Reshaping a nanobody against a DUF6455 protein

The starting design is a 124-residue nanobody that rests all three of its binding loops, the CDRs, on a mostly helical surface. Its target is a DUF6455 domain-containing protein from Roseobacteraceae.

Target sequence: MHDLDKLKRHAALFDEMAQLQDVDLEQAMLDGHLSIPDLDDAVLRCANCKEPRACAVWQAQQSVPVIQPPAYCQNQELFTELKEG

Starting nanobody: QVQLQESGGGLVQPGGSLRLSCAASGRTFVSSVMGWFRQAPGKGREFVASIFLILSPTDYTDSVKGRFTISRDNAKNTMYLQMNNLKPEDTATYYCARGRRYGGGTSLEDYEHWGQGTQVTVSS

Modelled complex:
Amino acid sequence: MHDLDKLKRHAALFDEMAQLQDVDLEQAMLDGHLSIPDLDDAVLRCANCKEPRACAVWQAQQSVPVIQPPAYCQNQELFTELKEG
Amino acid sequence: QVQLQESGGGLVQPGGSLRLSCAASGRTFVSSVMGWFRQAPGKGREFVASIFLILSPTDYTDSVKGRFTISRDNAKNTMYLQMNNLKPEDTATYYCARGRRYGGGTSLEDYEHWGQGTQVTVSS
């Protein structure tokens, strides 16, 4: 993956998905629960998602914290782990 | 809040080298980019280089390609600009900047936090 625009787009989708679940990615990194390699992997998984437009639309419709991402999210397991602490 | 502090500027002869550092503190967003801009007297602030956190891809303005290298040390939350083969036209105040959440390219409006600047002067 070397398309910078695609990387930025999926980093934004991943970051917003975390925020919608009240997952503080920066705090998770400080606590040792999320490493830079983990973050790289998460964004690469997101970049392989087949539903990026559906994800963006779904995120735009949310106005309150959500319990979990849509079923197609490639980072379900990671978000579950981060929420468990 | 995000705070950015540049260091490493100075006076150097043409052909010389300097390394600028940008120490960041406070919270940063994983979806943003960090960059270097410069401003010569009487001119607008212009893009020099940028680096994205994810996989560390970089971008450079054409006039510095092959001479400047941007890098970062994630453990120190510090960004660097290695400047080699410096020319008088590189003389400027250099600013580090952090892109807006979901932003960050070559335009000034993509960046929301700025350092105070460090002077680089290339003169014989």

Residues are numbered sequentially along each chain, not by an antibody scheme. All structures and outcomes here come from computer prediction of the interface, not from measurement.

In CDR1, R27 forms salt bridges with the target's D24 and E26, V30 leans on its L25 and L39, and S31 hydrogen bonds to its D15. In CDR2, F52, I54, L55 and P57 cover a largely hydrophobic patch that includes the target's L4, L7, L39, V43 and L44. In CDR3, R101 and Y102 face the target's D15, E16 and Q19. Each variant is built on the running best and compared with it, and mutations always refer to the nanobody.

Problem: S32 has no steady contact, and the backbone of G104 hydrogen bonds to the target's K8. What does S32->G + G104->V do?

Solution: Predicted binding is weaker, and the starting design stays. The variant has no reliable pose, so contacts cannot explain the result or separate the two mutations.

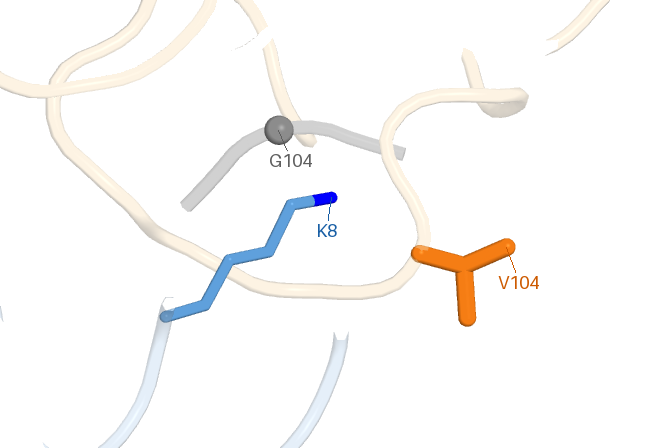
G104->V is overlaid on the starting pose near the target's K8, with the old side chain gray, the new one orange and target residues blue. In every panel, a dashed line is a polar contact in that particular model; the description keeps to bonds found in a majority of the models.

Problem: L53 only grazes the target's I36, L39 and D40, while G104 bonds to its K8. How does L53->F + G104->I fare?

Solution: It outperforms the start in silico and becomes the running best. F53 settles against the target's M29, I36 and L39, and I104 keeps the backbone bond while adding side-chain contact with K8. The ring probably fills hydrophobic space that leucine hardly reaches, though either mutation could supply the gain.

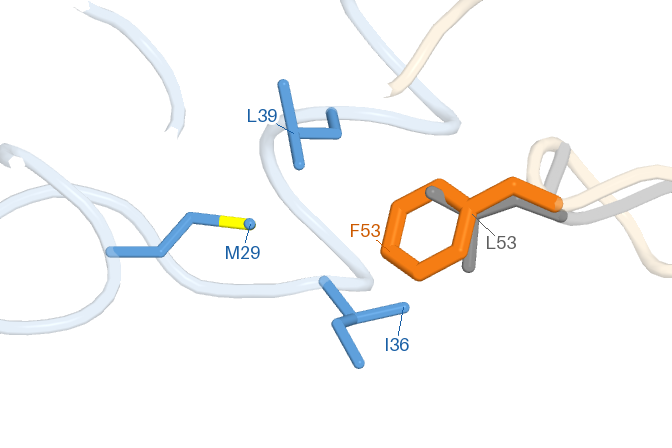
L53->F is shown with the target's M29, I36 and L39.

Problem: F53 touches the target's M29, I36 and L39, I54 its L7, L39 and V43, and P57 its L4 and L7. What follows from F53->Y + I54->V + P57->T?

Solution: Predicted affinity is lower, and the running best stands. Y53 loses the target's I36, V54 keeps only V43, and T57 keeps only L4. Shorter or more polar side chains seem to cover this oily patch less well.

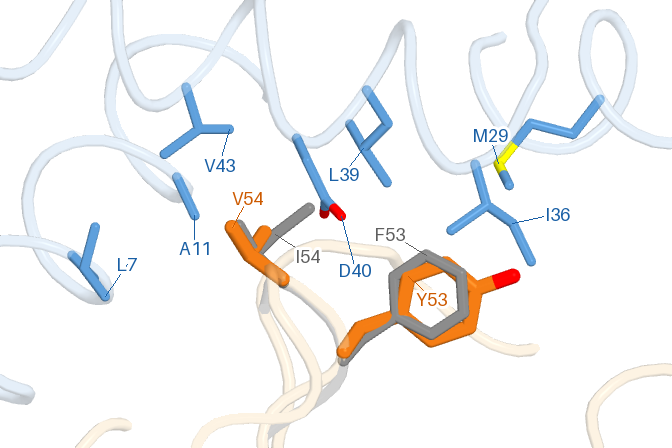
I54->V and F53->Y are shown among the target's L7, M29, I36, L39 and V43.

Problem: P57 lies on the target's L4 and L7. Y102 lies on its A12 and D15 and hydrogen bonds to E16. What about P57->A + Y102->R?

Solution: Predicted binding is stronger, and both mutations carry forward. R102 forms salt bridges with the target's D15 and E16, hydrogen bonds to Q19 and still covers A12. A57 only brushes its neighbours, while the nanobody's D59 picks up the target's L4. The likely driver is a long, positive side chain meeting two adjacent acids.

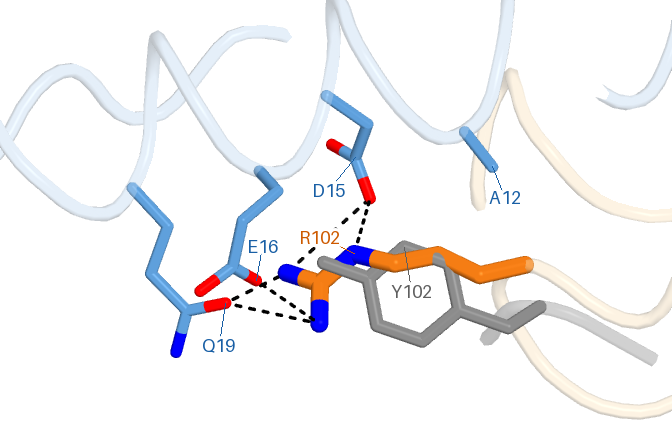
Y102->R is shown with the target's A12, D15, E16 and Q19.

Problem: T28 skims the target's E26, and R102 pairs with its D15 and E16. How does T28->H + R102->H compare?

Solution: The variant underperforms in silico and is dropped. H28 gains a backbone hydrogen bond to the target's E26, but H102 keeps only contact with A12 and a hydrogen bond to D15. Shorter and mostly uncharged, histidine appears unable to replace the salt bridges.

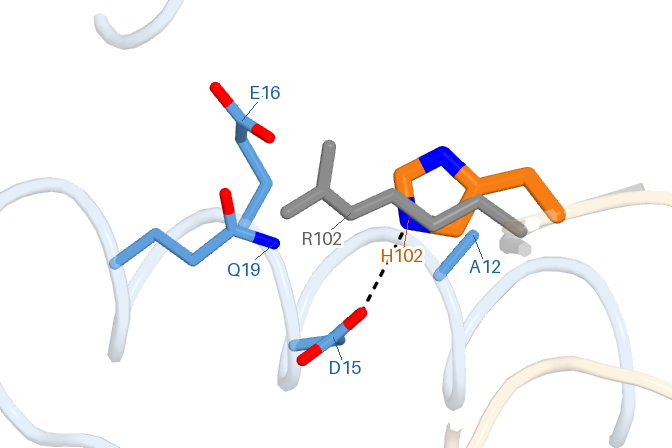
R102->H is shown facing the target's A12, D15, E16 and Q19.

Problem: R101 and R102 both pair with the target's D15, and R102 also reaches E16 and Q19. What happens with R101->A + R102->Q?

Solution: Predicted affinity is much lower, so both arginines stay. A101 touches the target's K8, and Q102 holds nothing steadily. The nanobody's R100 steps in at D15, but its V30 loses the target's E26. Removing two positive charges from this acidic site is the probable cost.

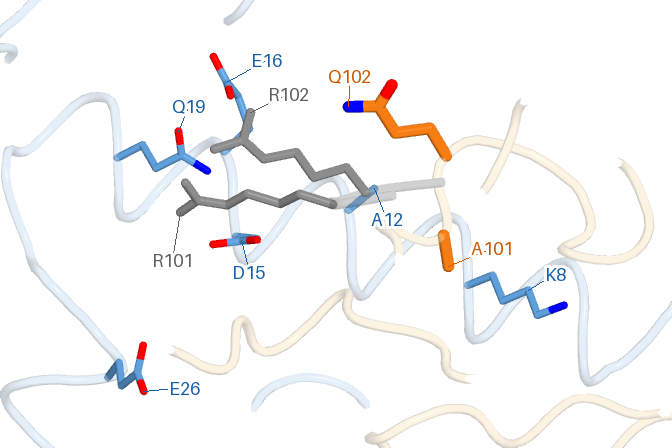
R101->A and R102->Q are shown with the target's K8, D15, E16 and Q19.

Problem: F29 rests on the target's E26, V33 has no steady partner, and T106 grazes the target's K8. What comes of F29->Y + V33->S + T106->Y?

Solution: Predicted affinity is higher, making this the running best. Y29 still rests on the target's E26, S33 brushes K8, and Y106 lightly touches L4, D5 and K8. The nanobody's R27 now lies against E26 without a salt bridge to it. These small shifts do not clearly explain the gain.

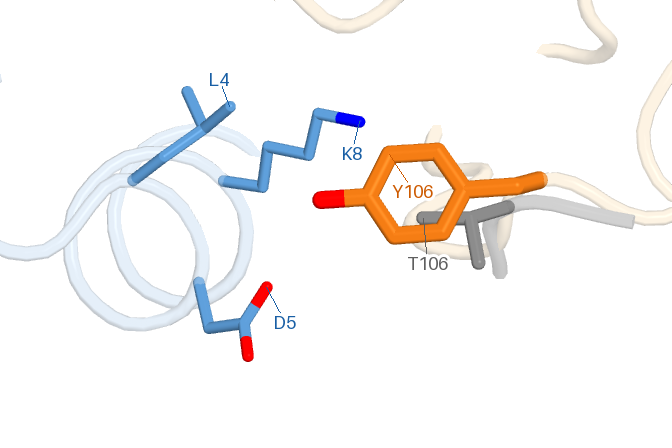
T106->Y is shown near the target's L4, D5 and K8.

Problem: S31 sits against the target's A11 and hydrogen bonds to its D15, while F53 spans its M29, I36 and L39. Does S31->Y + F53->L help?

Solution: Predicted binding is far weaker, and the variant is set aside. Y31 touches the target's A11 and D15 without the hydrogen bond, and L53 reaches only I36. Both the lost bond and the thinner packing may contribute.

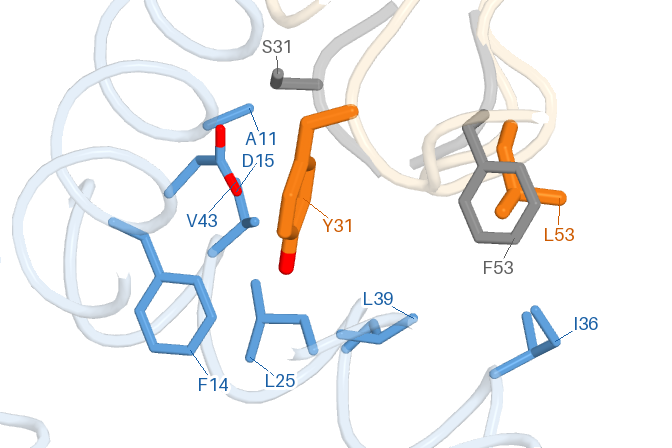
S31->Y and F53->L are shown with the target's A11, D15, I36 and L39.

Problem: R27 pairs with the target's D24, lies on E26 and hydrogen bonds to Q27. S31 bonds to the target's D15. What does R27->N + S31->V change?

Solution: It underperforms the running best in silico and is not kept. N27 has no lasting contact, and V31 fits against the target's A11 and D15 but has no hydroxyl to donate a bond. Losing polar links to two target acids plausibly accounts for the drop.

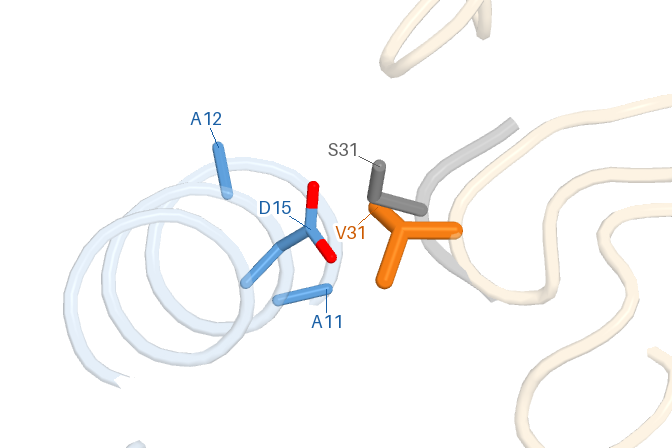
S31->V is shown beside the target's A11, A12 and D15.

Problem: F53 and I54 share the target's L39, with F53 also on M29 and I36, and I54 on L7 and V43. How does F53->T + I54->F do?

Solution: Predicted affinity falls sharply, leaving the running best in place. T53 keeps only the target's L39. F54 adds K8 and A11, but the nanobody's F52 loses the target's L7. The ring at 54 may crowd its neighbour while threonine leaves the space at 53 underfilled, so extra contacts at one position need not mean a better fit.

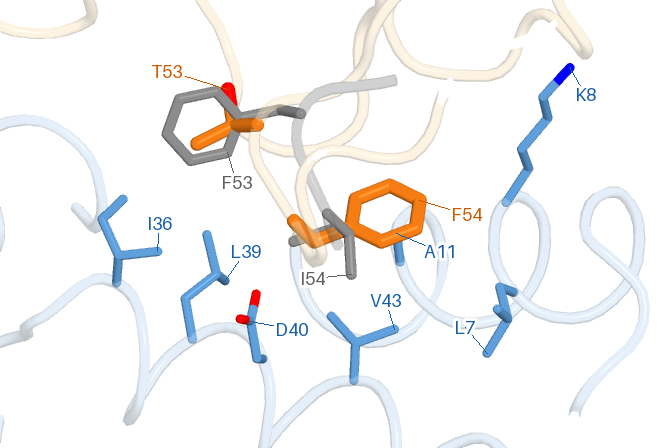
I54->F and F53->T are shown among the target's L7, K8, A11, I36, L39 and V43.

Problem: R27 engages the target's D24, E26 and Q27, and I54 bridges its L7, L39 and V43. What is the effect of R27->L + I54->L?

Solution: The variant underperforms by a wide margin in silico and is discarded. L27 retains only the target's E26, and L54 only L39. The nanobody's F52 and F53 each lose a contact, and its D59 comes close to the like-charged target D5. Besides the missing salt bridge, isoleucine's branching may matter, since leucine is the same size.

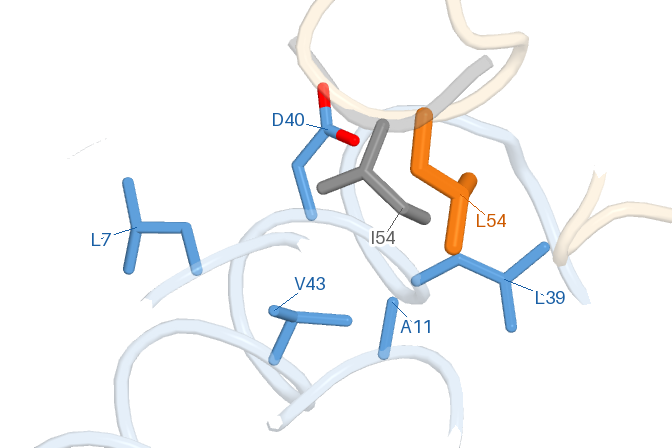
I54->L is shown with the target's L7, L39 and V43.

Problem: D59 touches the target's L4, and R102 engages its A12, D15, E16 and Q19. Where does D59->E + R102->T land?

Solution: Predicted binding is much weaker, and neither mutation is kept. E59 still touches the target's L4, whereas T102 has no stable partner. That points to position 102, where threonine lacks both reach and charge.

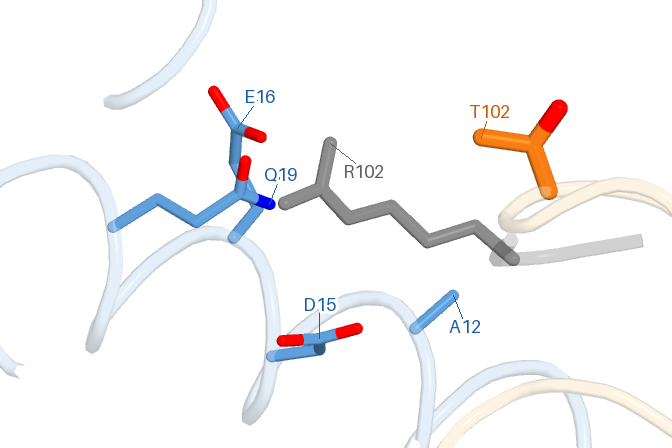
R102->T is shown opposite the target's A12, D15, E16 and Q19.

Problem: S31 bonds to the target's D15, and F52 lies across its L7, K8 and A11. What results from S31->F + F52->D?

Solution: Predicted affinity is far lower, with no dependable pose, so the running best remains. A bulky ring replacing serine and a charge on a largely nonpolar surface are both plausible causes, but no contacts are available to check.

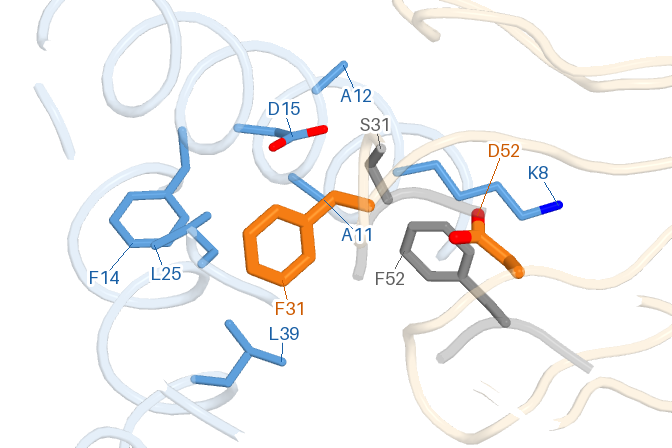
S31->F and F52->D are shown with the target's K8, A11 and D15.

Problem: Y29 rests on the target's E26, D59 on its L4, and R102 pairs with its D15 and E16. How does Y29->L + D59->Q + R102->P perform?

Solution: It heavily underperforms in silico and is dropped, with no trustworthy pose to inspect. Proline cannot form salt bridges and may distort CDR3, although the other mutations could share the blame.

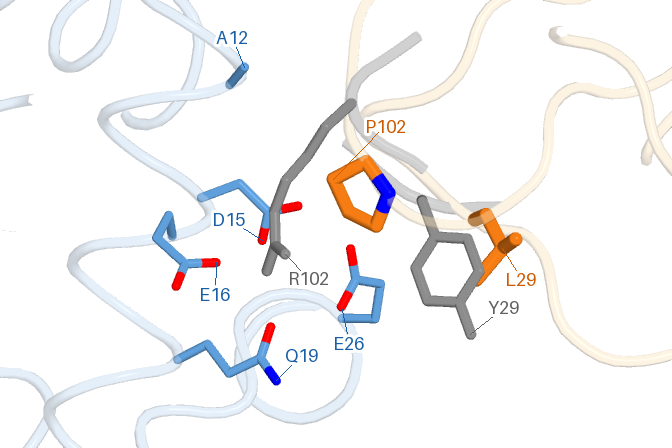
R102->P and Y29->L are overlaid on the earlier pose near the target's D15, E16, Q19 and E26.

Problem: R27 pairs with the target's D24, S31 bonds to its D15, and R102 pairs with D15 and E16. What does R27->M + S31->H + R102->V bring?

Solution: Predicted binding weakens greatly, and the running best holds. M27 has no steady contact, H31 merely brushes the target's M29, and V102 only leans on D15. The nanobody's V30 also loses its backbone bond to the target's E26. Giving up three polar anchors together probably loosens the whole fit.

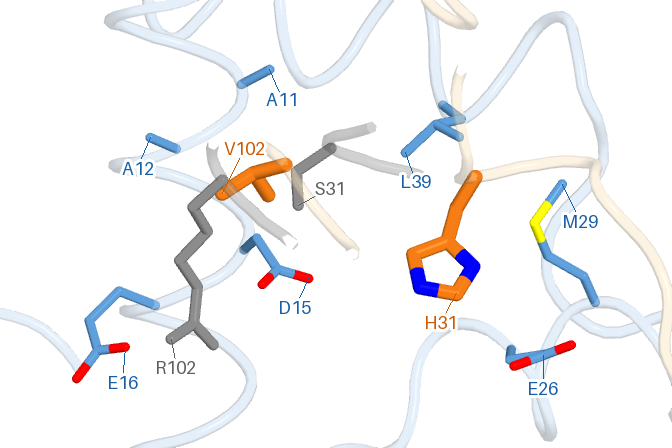
R102->V and S31->H are shown with the target's A11, D15, E16 and M29.

Problem: S31 bonds to the target's D15, and I54 sits among its L7, L39 and V43. What happens with S31->V + I54->D?

Solution: Predicted affinity is much lower, no convincing pose emerges, and the variant is not kept. V31 was compatible with a pose earlier, so suspicion falls on D54, which would put a charge among hydrophobic residues near the target's acidic D40.

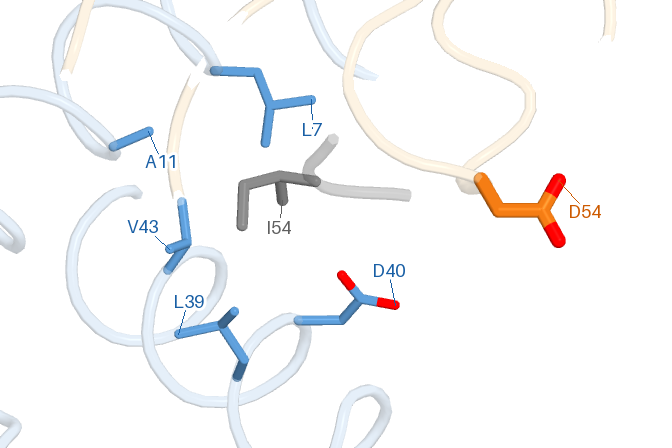
I54->D is overlaid on the earlier pose among the target's L7, L39, D40 and V43.

The overall best design carries F29->Y + V33->S + L53->F + P57->A + Y102->R + G104->I + T106->Y. Its predicted binding is far stronger than the start's, and its interface is modelled with confidence.

Final nanobody: QVQLQESGGGLVQPGGSLRLSCAASGRTYVSSSMGWFRQAPGKGREFVASIFFILSATDYTDSVKGRFTISRDNAKNTMYLQMNNLKPEDTATYYCARGRRRGIGYSLEDYEHWGQGTQVTVSS

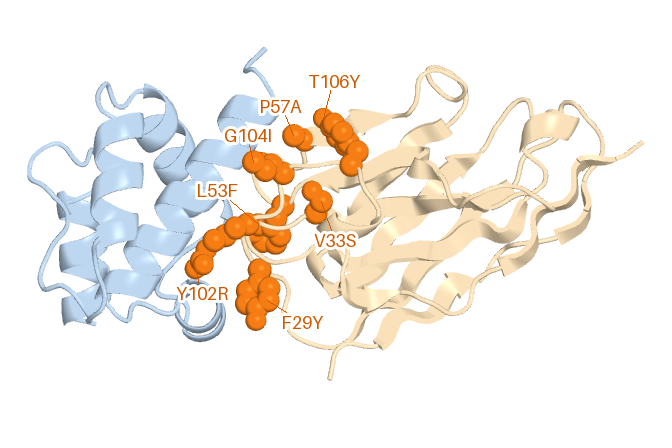
The final complex is shown with the target pale blue, the nanobody pale orange and the side chains that differ from the start as orange spheres.

Against this target, the predictions favor a close hydrophobic fit flanked by polar anchors. In CDR2, that means F52 on the target's L7, K8 and A11, F53 on M29, I36 and L39, and I54 on L7, L39 and V43. L55 extends the cover to the target's L44 and bonds through its backbone to D40.

For the target's acids, the predictions favor long, positive side chains: R102 across D15 and E16, R101 at D15, and R27 at D24. They also favor the small hydrogen-bond donor S31 beside the target's D15, with V30 resting on L25 and L39 and holding E26 through its backbone.

The changes to avoid are charges at nanobody positions 52 and 54, smaller or more polar residues at 53, reshaping I54, replacing S31 with something larger, and trading the arginines for neutral residues. Every variant changes several positions at once, so these preferences are inferred from recurring patterns, and real binding remains untested.